# Mutating a minibinder against an Actinomycetes protein

The target is a pyridoxamine 5'-phosphate oxidase N-terminal domain-containing protein from Actinomycetes.

Target sequence: MTPEEARDRFTAARVARLATVSADGVPHLVPVTFAVRGDVVVFAVDHKPKSTTALRRLRNIESNPAVCFLADGYAEDWSRLWWARADGVARVEPPGAEPVAWLVAKYEQYAQRPPEHAVVVTDVHTWSGWAGS

Starting binder: QEFPSEEELGAMSWDDLEEAMLAEYREAIGGRAASMSEDELEELDSEFNALIMIRYDQLYRAYKAAQAASSSSQ

This is the structural model for those sequences.
Amino acid sequence: MTPEEARDRFTAARVARLATVSADGVPHLVPVTFAVRGDVVVFAVDHKPKSTTALRRLRNIESNPAVCFLADGYAEDWSRLWWARADGVARVEPPGAEPVAWLVAKYEQYAQRPPEHAVVVTDVHTWSGWAGS
Amino acid sequence: QEFPSEEELGAMSWDDLEEAMLAEYREAIGGRAASMSEDELEELDSEFNALIMIRYDQLYRAYKAAQAASSSSQ
């Protein structure tokens, strides 16, 4: 799978697993809804924390901005198995108009109620993946 | 059966699903919540919010697929 094919597969996915790492090297995985434009992945923090350091994923990103997203499709038919991974550098930002619009365009729940809290913007430096046939 | 009928999906809004699921979530963690710090509770609330975001997307997409199938079966 080429990087471009991996990006296309990842972009079409509707759920990814976000991996972050604490300052002490402790991994954390959570499911996220997300949108992609070019080499940028965005997801919203829908619950408003007391601070950007209250949530593990946000605290991890602030101390170590290296992140990974994995999306996959599991099926018993081998030709329908695939995974795609985005490796990049994340930052926590206020909800900018463009990231919000990308999420609104992809998810009806965001269209009904746009994100009003922090967004995480990741600049992807490596797309990789695998697909059966 | 997690998915409602086509009519039930058509009446379901994000606010309705979110309200119902948060009520169940708060009941399920009830006694445990008393032994948790505020930061631990915020983490759980955020993780649960991710789950209901994913569930709503699944339900909404099922609703749209059922709607398209109904239209083309005329």
């Amino acid at each position: 799978m080429t990087p471009e094919e991996a990006r296309d597969r990842f972009t079409a996915a509707r759920v990814a697993r976000l991996a972050t790492v604490s300052a002490d090297g402790v991994p954390h995985l959570v499911p996220v809804t997300f949108a992609v434009r070019g080499d940028v992945v965005v997801f919203a923090v829908d619950h408003k924390p007391k601070s950007t350091t209250a949530l593990r994923r946000l605290r991890n990103i602030e101390s170590n901005p290296a992140v990974c997203f994995l999306a996959d499709g599991y099926a018993e038919d081998w030709s329908r198995l695939w995974w795609a991974r985005a490796d990049g550098v994340a930052r926590v930002e206020p909800p900018g108009a463009e990231p919000v619009a990308w999420l609104v365009a992809k998810y009806e729940q965001y269209a009904q109620r746009p994100p009003e809290h922090a967004v995480v913007v990741t600049d992807v430096h490596t797309w990789s993946g695998w697909a059966g046939s | 059966q997690e998915f409602p009928s086509e009519e039930e999906l058509g009446a379901m809004s994000w606010d309705d699903l979110e309200e119902a699921m948060l009520a169940e979530y708060r009941e399920a963690i009830g006694g445990r919540a008393a032994s948790m710090s505020e930061d631990e509770l915020e983490e759980l609330d955020s993780e649960f919010n991710a789950l209901i975001m994913i569930r709503y997307d699944q339900l909404y997409r099922a609703y749209k697929a059922a709607q398209a199938a109904s239209s083309s079966s005329q």

All structures and binding effects here come from computation, not measurement.

## Binder helix 4 and its neighbours on helix 2

Step 1 applies S46->L/Y56->H to the starting binder, the initial baseline, and predicted affinity falls. Binder S46 lies against target L55 and hydrogen-bonds to target R57, while binder Y56 rests on target E108 and Q109 and hydrogen-bonds to target Q112. Leucine has no hydroxyl and histidine has less reach, so both bonds may be lost, but the variant cannot be placed reliably.

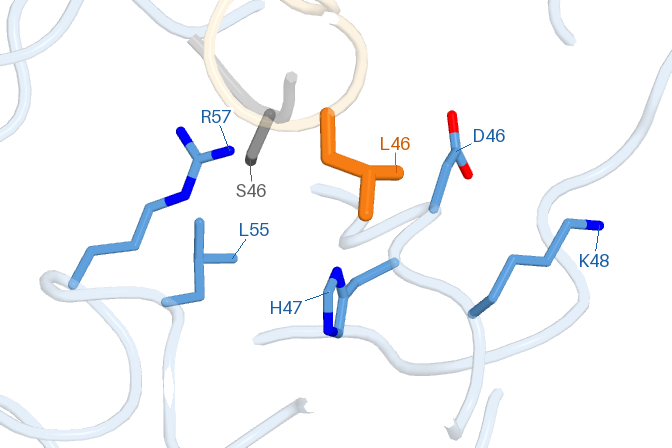
S46->L near target D46, L55 and R57, with the old side chain gray, the new one orange and target residues blue. Only one of the repeated predictions is pictured each time, with dashes for its possible hydrogen bonds; some don't hold up in repeat predictions, and the text doesn't count them.

Step 2, E18->V/E42->F, comes out far behind in the prediction. On helix 2, binder E18 forms a salt bridge with target R113. On helix 4, binder E42 touches target P49 and hydrogen-bonds to the target K50 backbone. Neither hydrophobic replacement can make those polar links, which may be why no clear binding mode emerges.

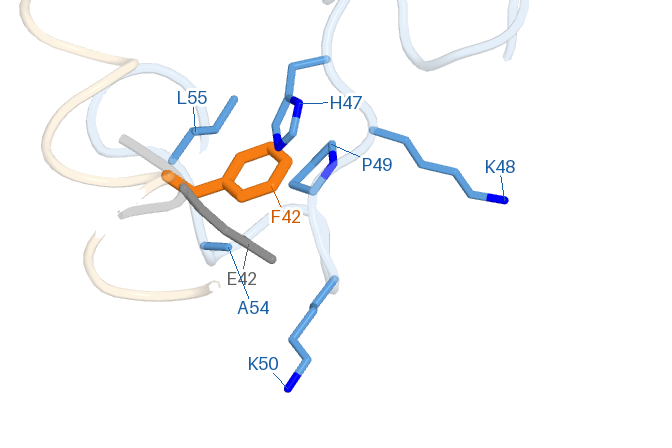
E42->F overlaid on the baseline pose, near target P49 and K50.

Step 3, E38->V/M53->Y, is predicted to be very harmful. Binder E38 pairs with the charge of target K50. Binder M53 nestles among target D46, Q109 and Y110, with a backbone hydrogen bond to Q109. The new pose is uncertain, but valine removes a charge, and a rigid ring may not fit where flexible methionine does.

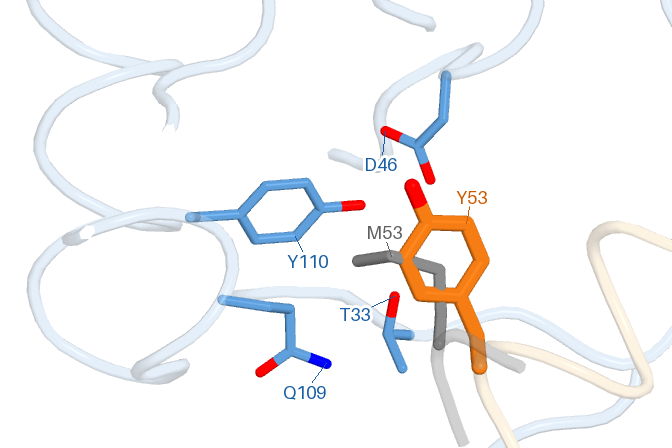
M53->Y overlaid on the baseline pose, among target T33, D46, Q109 and Y110.

With D39->K/M53->Q in step 4, predicted binding is greatly reduced, and the complex is poorly defined. Binder D39 only grazes target A54, so the polar replacement for M53 is a natural suspect. However, lysine also brings positive charge toward a basic stretch of the target, and either could matter.

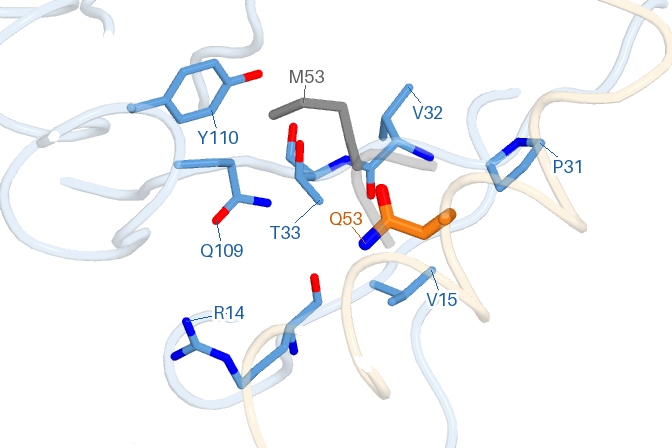
M53->Q overlaid on the baseline pose, near target T33, Q109 and Y110.

Step 5, W14->D/S46->L, is far inferior by the score. Binder W14, on helix 2, lies across target Q109 and R113 and makes a backbone hydrogen bond to target Q112. Aspartate offers little of that surface, and no dependable pose results. The loss exceeds that of step 1, which shares S46->L, suggesting that the tryptophan matters.

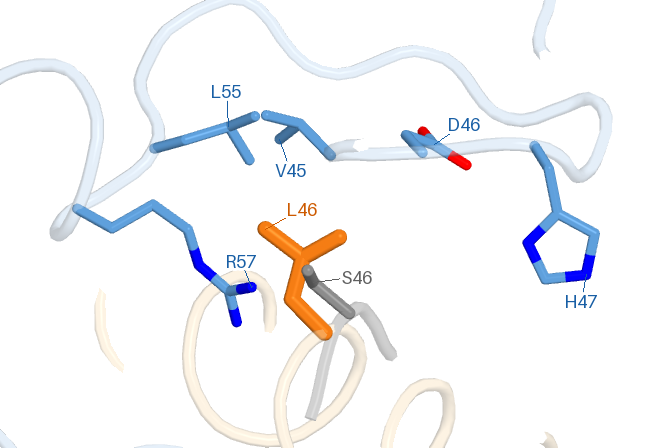
S46->L beside target H47, L55 and R57.

Step 6 tries E43->D/S46->E, and predicted affinity falls. Binder position 43 trades a hydrogen bond to the target R56 backbone for a salt bridge with its side chain. Binder E46 reaches target H28, L55, R56 and R57, bonding to both arginine backbones and pairing with the charge of R57. Binder E42 also gains salt bridges to target R56 and R59. But the binder shifts, and its W14 loses hold of target Q109, Q112 and R113. The gains at one end apparently fail to repay the loss at the other.

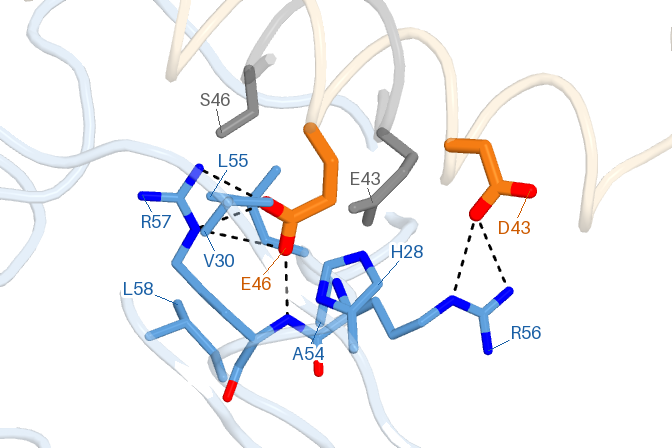
E43->D/S46->E facing target H28, L55, R56 and R57.

In step 7, E42->D/E43->P is predicted to be strongly harmful. The two binder glutamates hydrogen-bond to the target backbone at K50 and R56. Aspartate may fall short, and proline cannot make the same bond and may distort helix 4, though the model is too uncertain to show either. The starting binder remains the baseline.

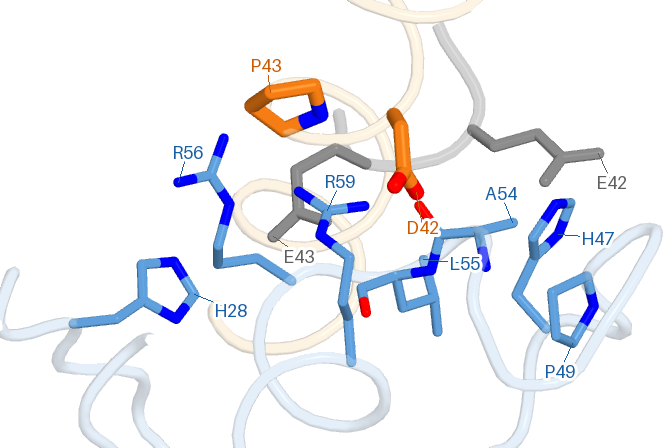
E42->D/E43->P overlaid on the baseline pose, near target P49, L55 and R56.

## Around target R14 and Y107 to Q112

Step 8, S37->T/Y60->N, comes out ahead in the prediction. Binder position 37, in a loop, makes no lasting target contact in either form. Binder Y60 leans on target E108, which the smaller asparagine only brushes, and binder K64 now forms a salt bridge with that glutamate. Meanwhile binder E38 loses its packing against target K50. Removing the ring may give K64 access, although neither mutation is tested alone. Both enter the baseline.

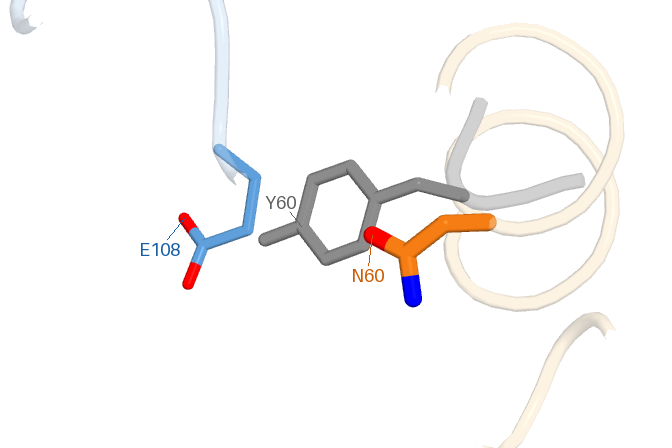
Y60->N next to target E108.

Predicted affinity falls sharply with M53->Q/D57->S in step 9. Binder M53 sits against target Q109 and Y110, while binder D57 touches target Y107 and forms a salt bridge with target R14. Giving up a hydrophobic contact and a charge pair together could explain why the variant finds no convincing placement.

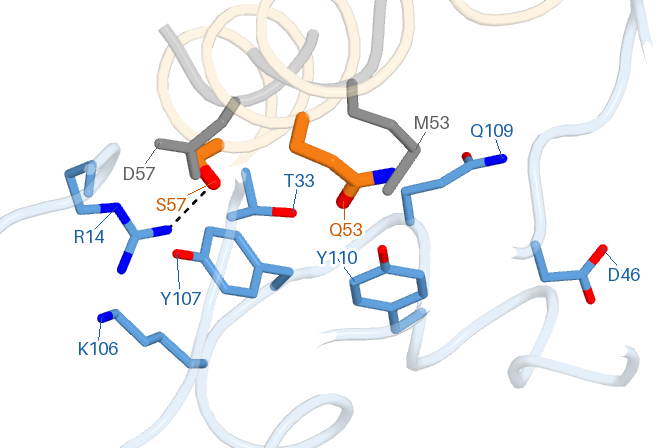
M53->Q/D57->S among target R14, Y107, Q109 and Y110.

Step 10, A50->I/M53->N, is also far inferior by the score. Binder A50 scarcely reaches target P31, but a branched isoleucine might crowd that spot. Asparagine is shorter and more polar than methionine, so it probably covers target Q109 and Y110 less well. There is no trustworthy pose to check either idea.

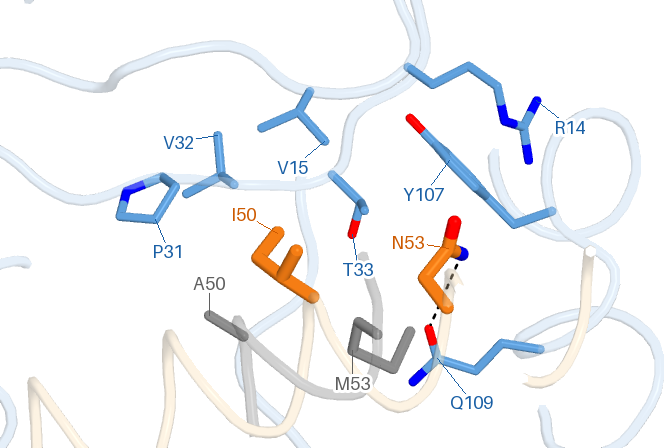
A50->I/M53->N near target V15, P31 and Q109.

For S13->T/D57->N in step 11, predicted binding is much reduced, and the binder's placement is unresolved. Binder S13, in a loop, only skims target Q112. Asparagine keeps roughly the shape of binder D57 without its charge, which points to the salt bridge with target R14, though the loop mutation may contribute.

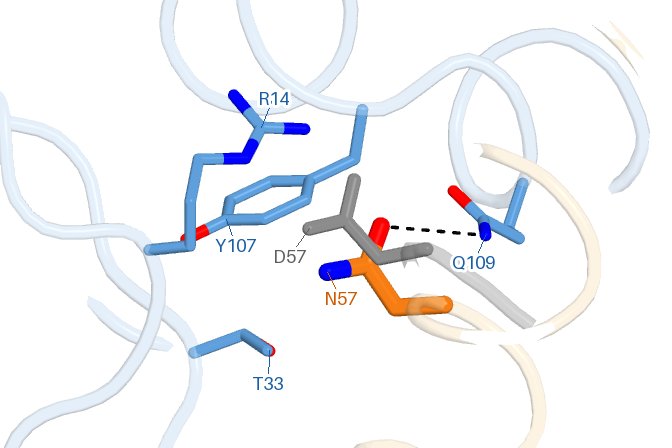
D57->N beside target R14 and Y107.

Step 12, W14->Q/Y56->L, comes out far behind in the prediction. Binder Q14 still touches target Q109 and Q112, but loses target R113 and the backbone bond to Q112. Binder L56 keeps contact with target Q109 and adds a backbone bond there, yet gives up target E108 and Q112. A new hydrogen bond from binder N49 to target D46 does not compensate. The broad aromatic side chains seem to span this surface better than smaller ones.

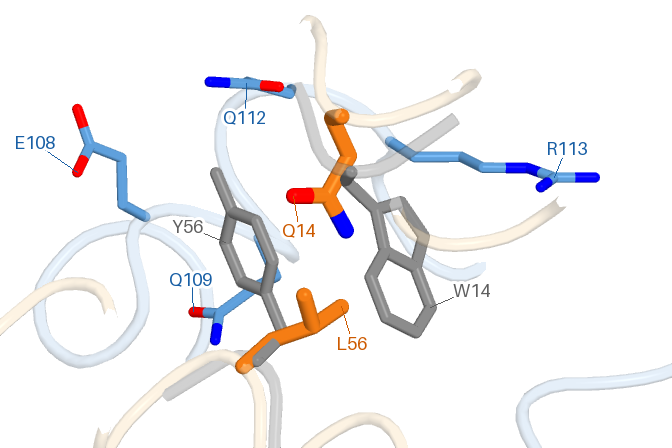
W14->Q/Y56->L against target E108, Q109, Q112 and R113.

## Along helix 4 and the margins of the interface

With E18->K/N49->M in step 13, predicted affinity rises. Binder position 18 loses its salt bridge to target R113, and lysine finds no stable partner on the target. Binder M49 settles against target D46, which asparagine hardly reached. Binder E42 adds contacts with target H47 and L55, as does binder N60 with target E108. The added packing plausibly outweighs the lost charge pair, and the result hints that E42->F is the costlier half of step 2. Both mutations join the baseline.

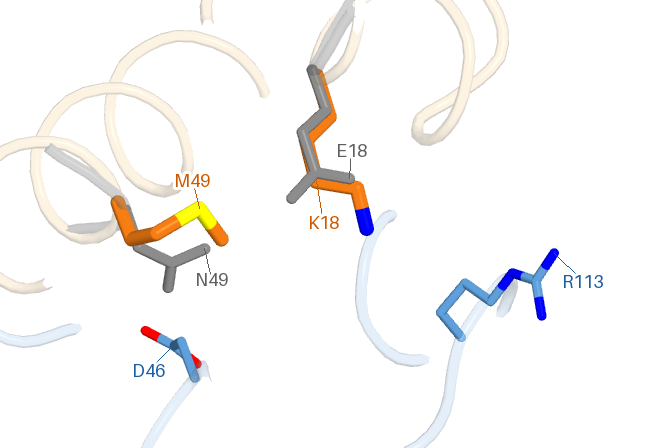
E18->K/N49->M with target R113 and D46.

Step 14, I54->L/K64->Y, is predicted to be very harmful. Binder I54 fits against the hydrophobic target residues V15 and P31, and binder K64 pairs with target E108. Leucine branches differently and may fit less well, while tyrosine cannot form the salt bridge. The resulting complex is too uncertain to say more, and neither mutation is kept.

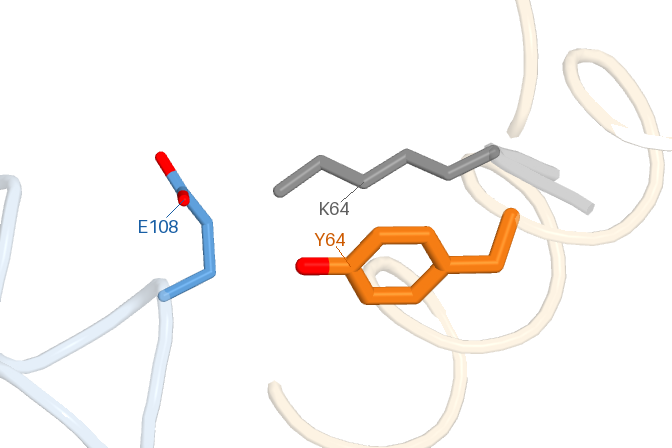
K64->Y overlaid on the baseline pose, beside target E108.

Predicted binding is improved by L17->F/L44->E in step 15, and both are carried forward. Neither binder position, 17 on helix 2 or 44 on helix 4, touches the target consistently before or after. The contacts do not explain the gain; an effect on the binder's own fold is one possibility.

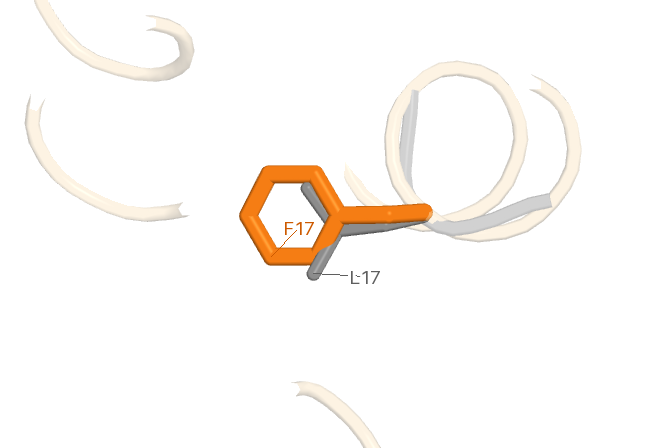
L17->F, with no target residue close enough to be drawn.

Step 16 makes E42->Y/S46->T, and predicted affinity falls steeply. Binder E42 bonds to the target K50 backbone, and binder S46 meets target L55 and R57. Tyrosine replaces the carboxylate with a bulky ring, much as phenylalanine does in step 2. Threonine keeps a hydroxyl but adds a branch that helices tolerate less well. Either might explain the lack of a well-defined pose, and the baseline stands.

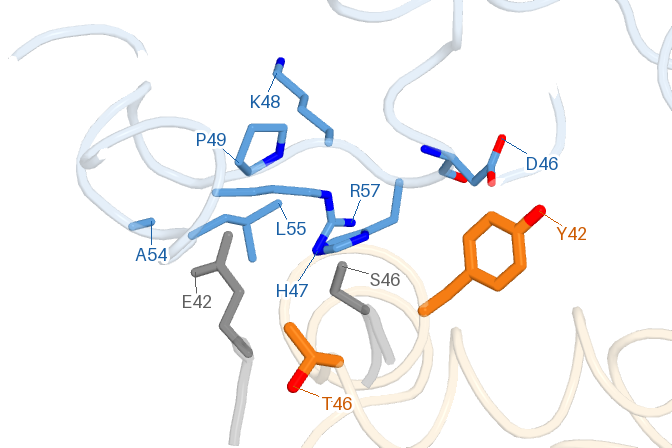
E42->Y/S46->T overlaid on the baseline pose, near target P49, L55 and R57.

## The whole interface

The best design is the baseline from step 15, carrying L17->F/E18->K/S37->T/L44->E/N49->M/Y60->N. It is far superior to the start by the score, and its interface is modelled with confidence.

Final binder: QEFPSEEELGAMSWDDFKEAMLAEYREAIGGRAASMTEDELEEEDSEFMALIMIRYDQLNRAYKAAQAASSSSQ

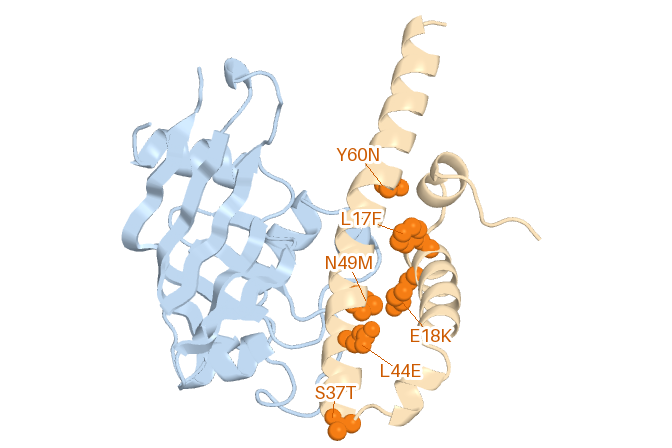
The final complex, with the target pale blue, the binder pale orange and side chains that differ from the start as orange spheres.

Because the mutations come in pairs, preferences at single positions are inferences. At the centre, the predictions favor hydrophobic binder residues: M53 against target Q109 and Y110, I54 against target V15 and P31, and M49 beside target D46. They also favor large aromatics at binder W14 and Y56, spread over target E108 to R113.

Around these, the favored design pairs binder D15, E38, D57 and K64 with target R113, K50, R14 and E108, respectively. Binder glutamates 42 and 43 reach the target backbone, a small serine at 46 bonds to target R57, and a compact residue at 60 may leave room for binder K64.

The predictions argue against polar or aromatic replacements for binder M53, rings at 42, larger residues at 46, smaller ones at 14 and 56, and uncharged ones at 57 or 64. They favor keeping both ends of the interface seated over adding salt bridges that come at the cost of the binder's W14 contacts.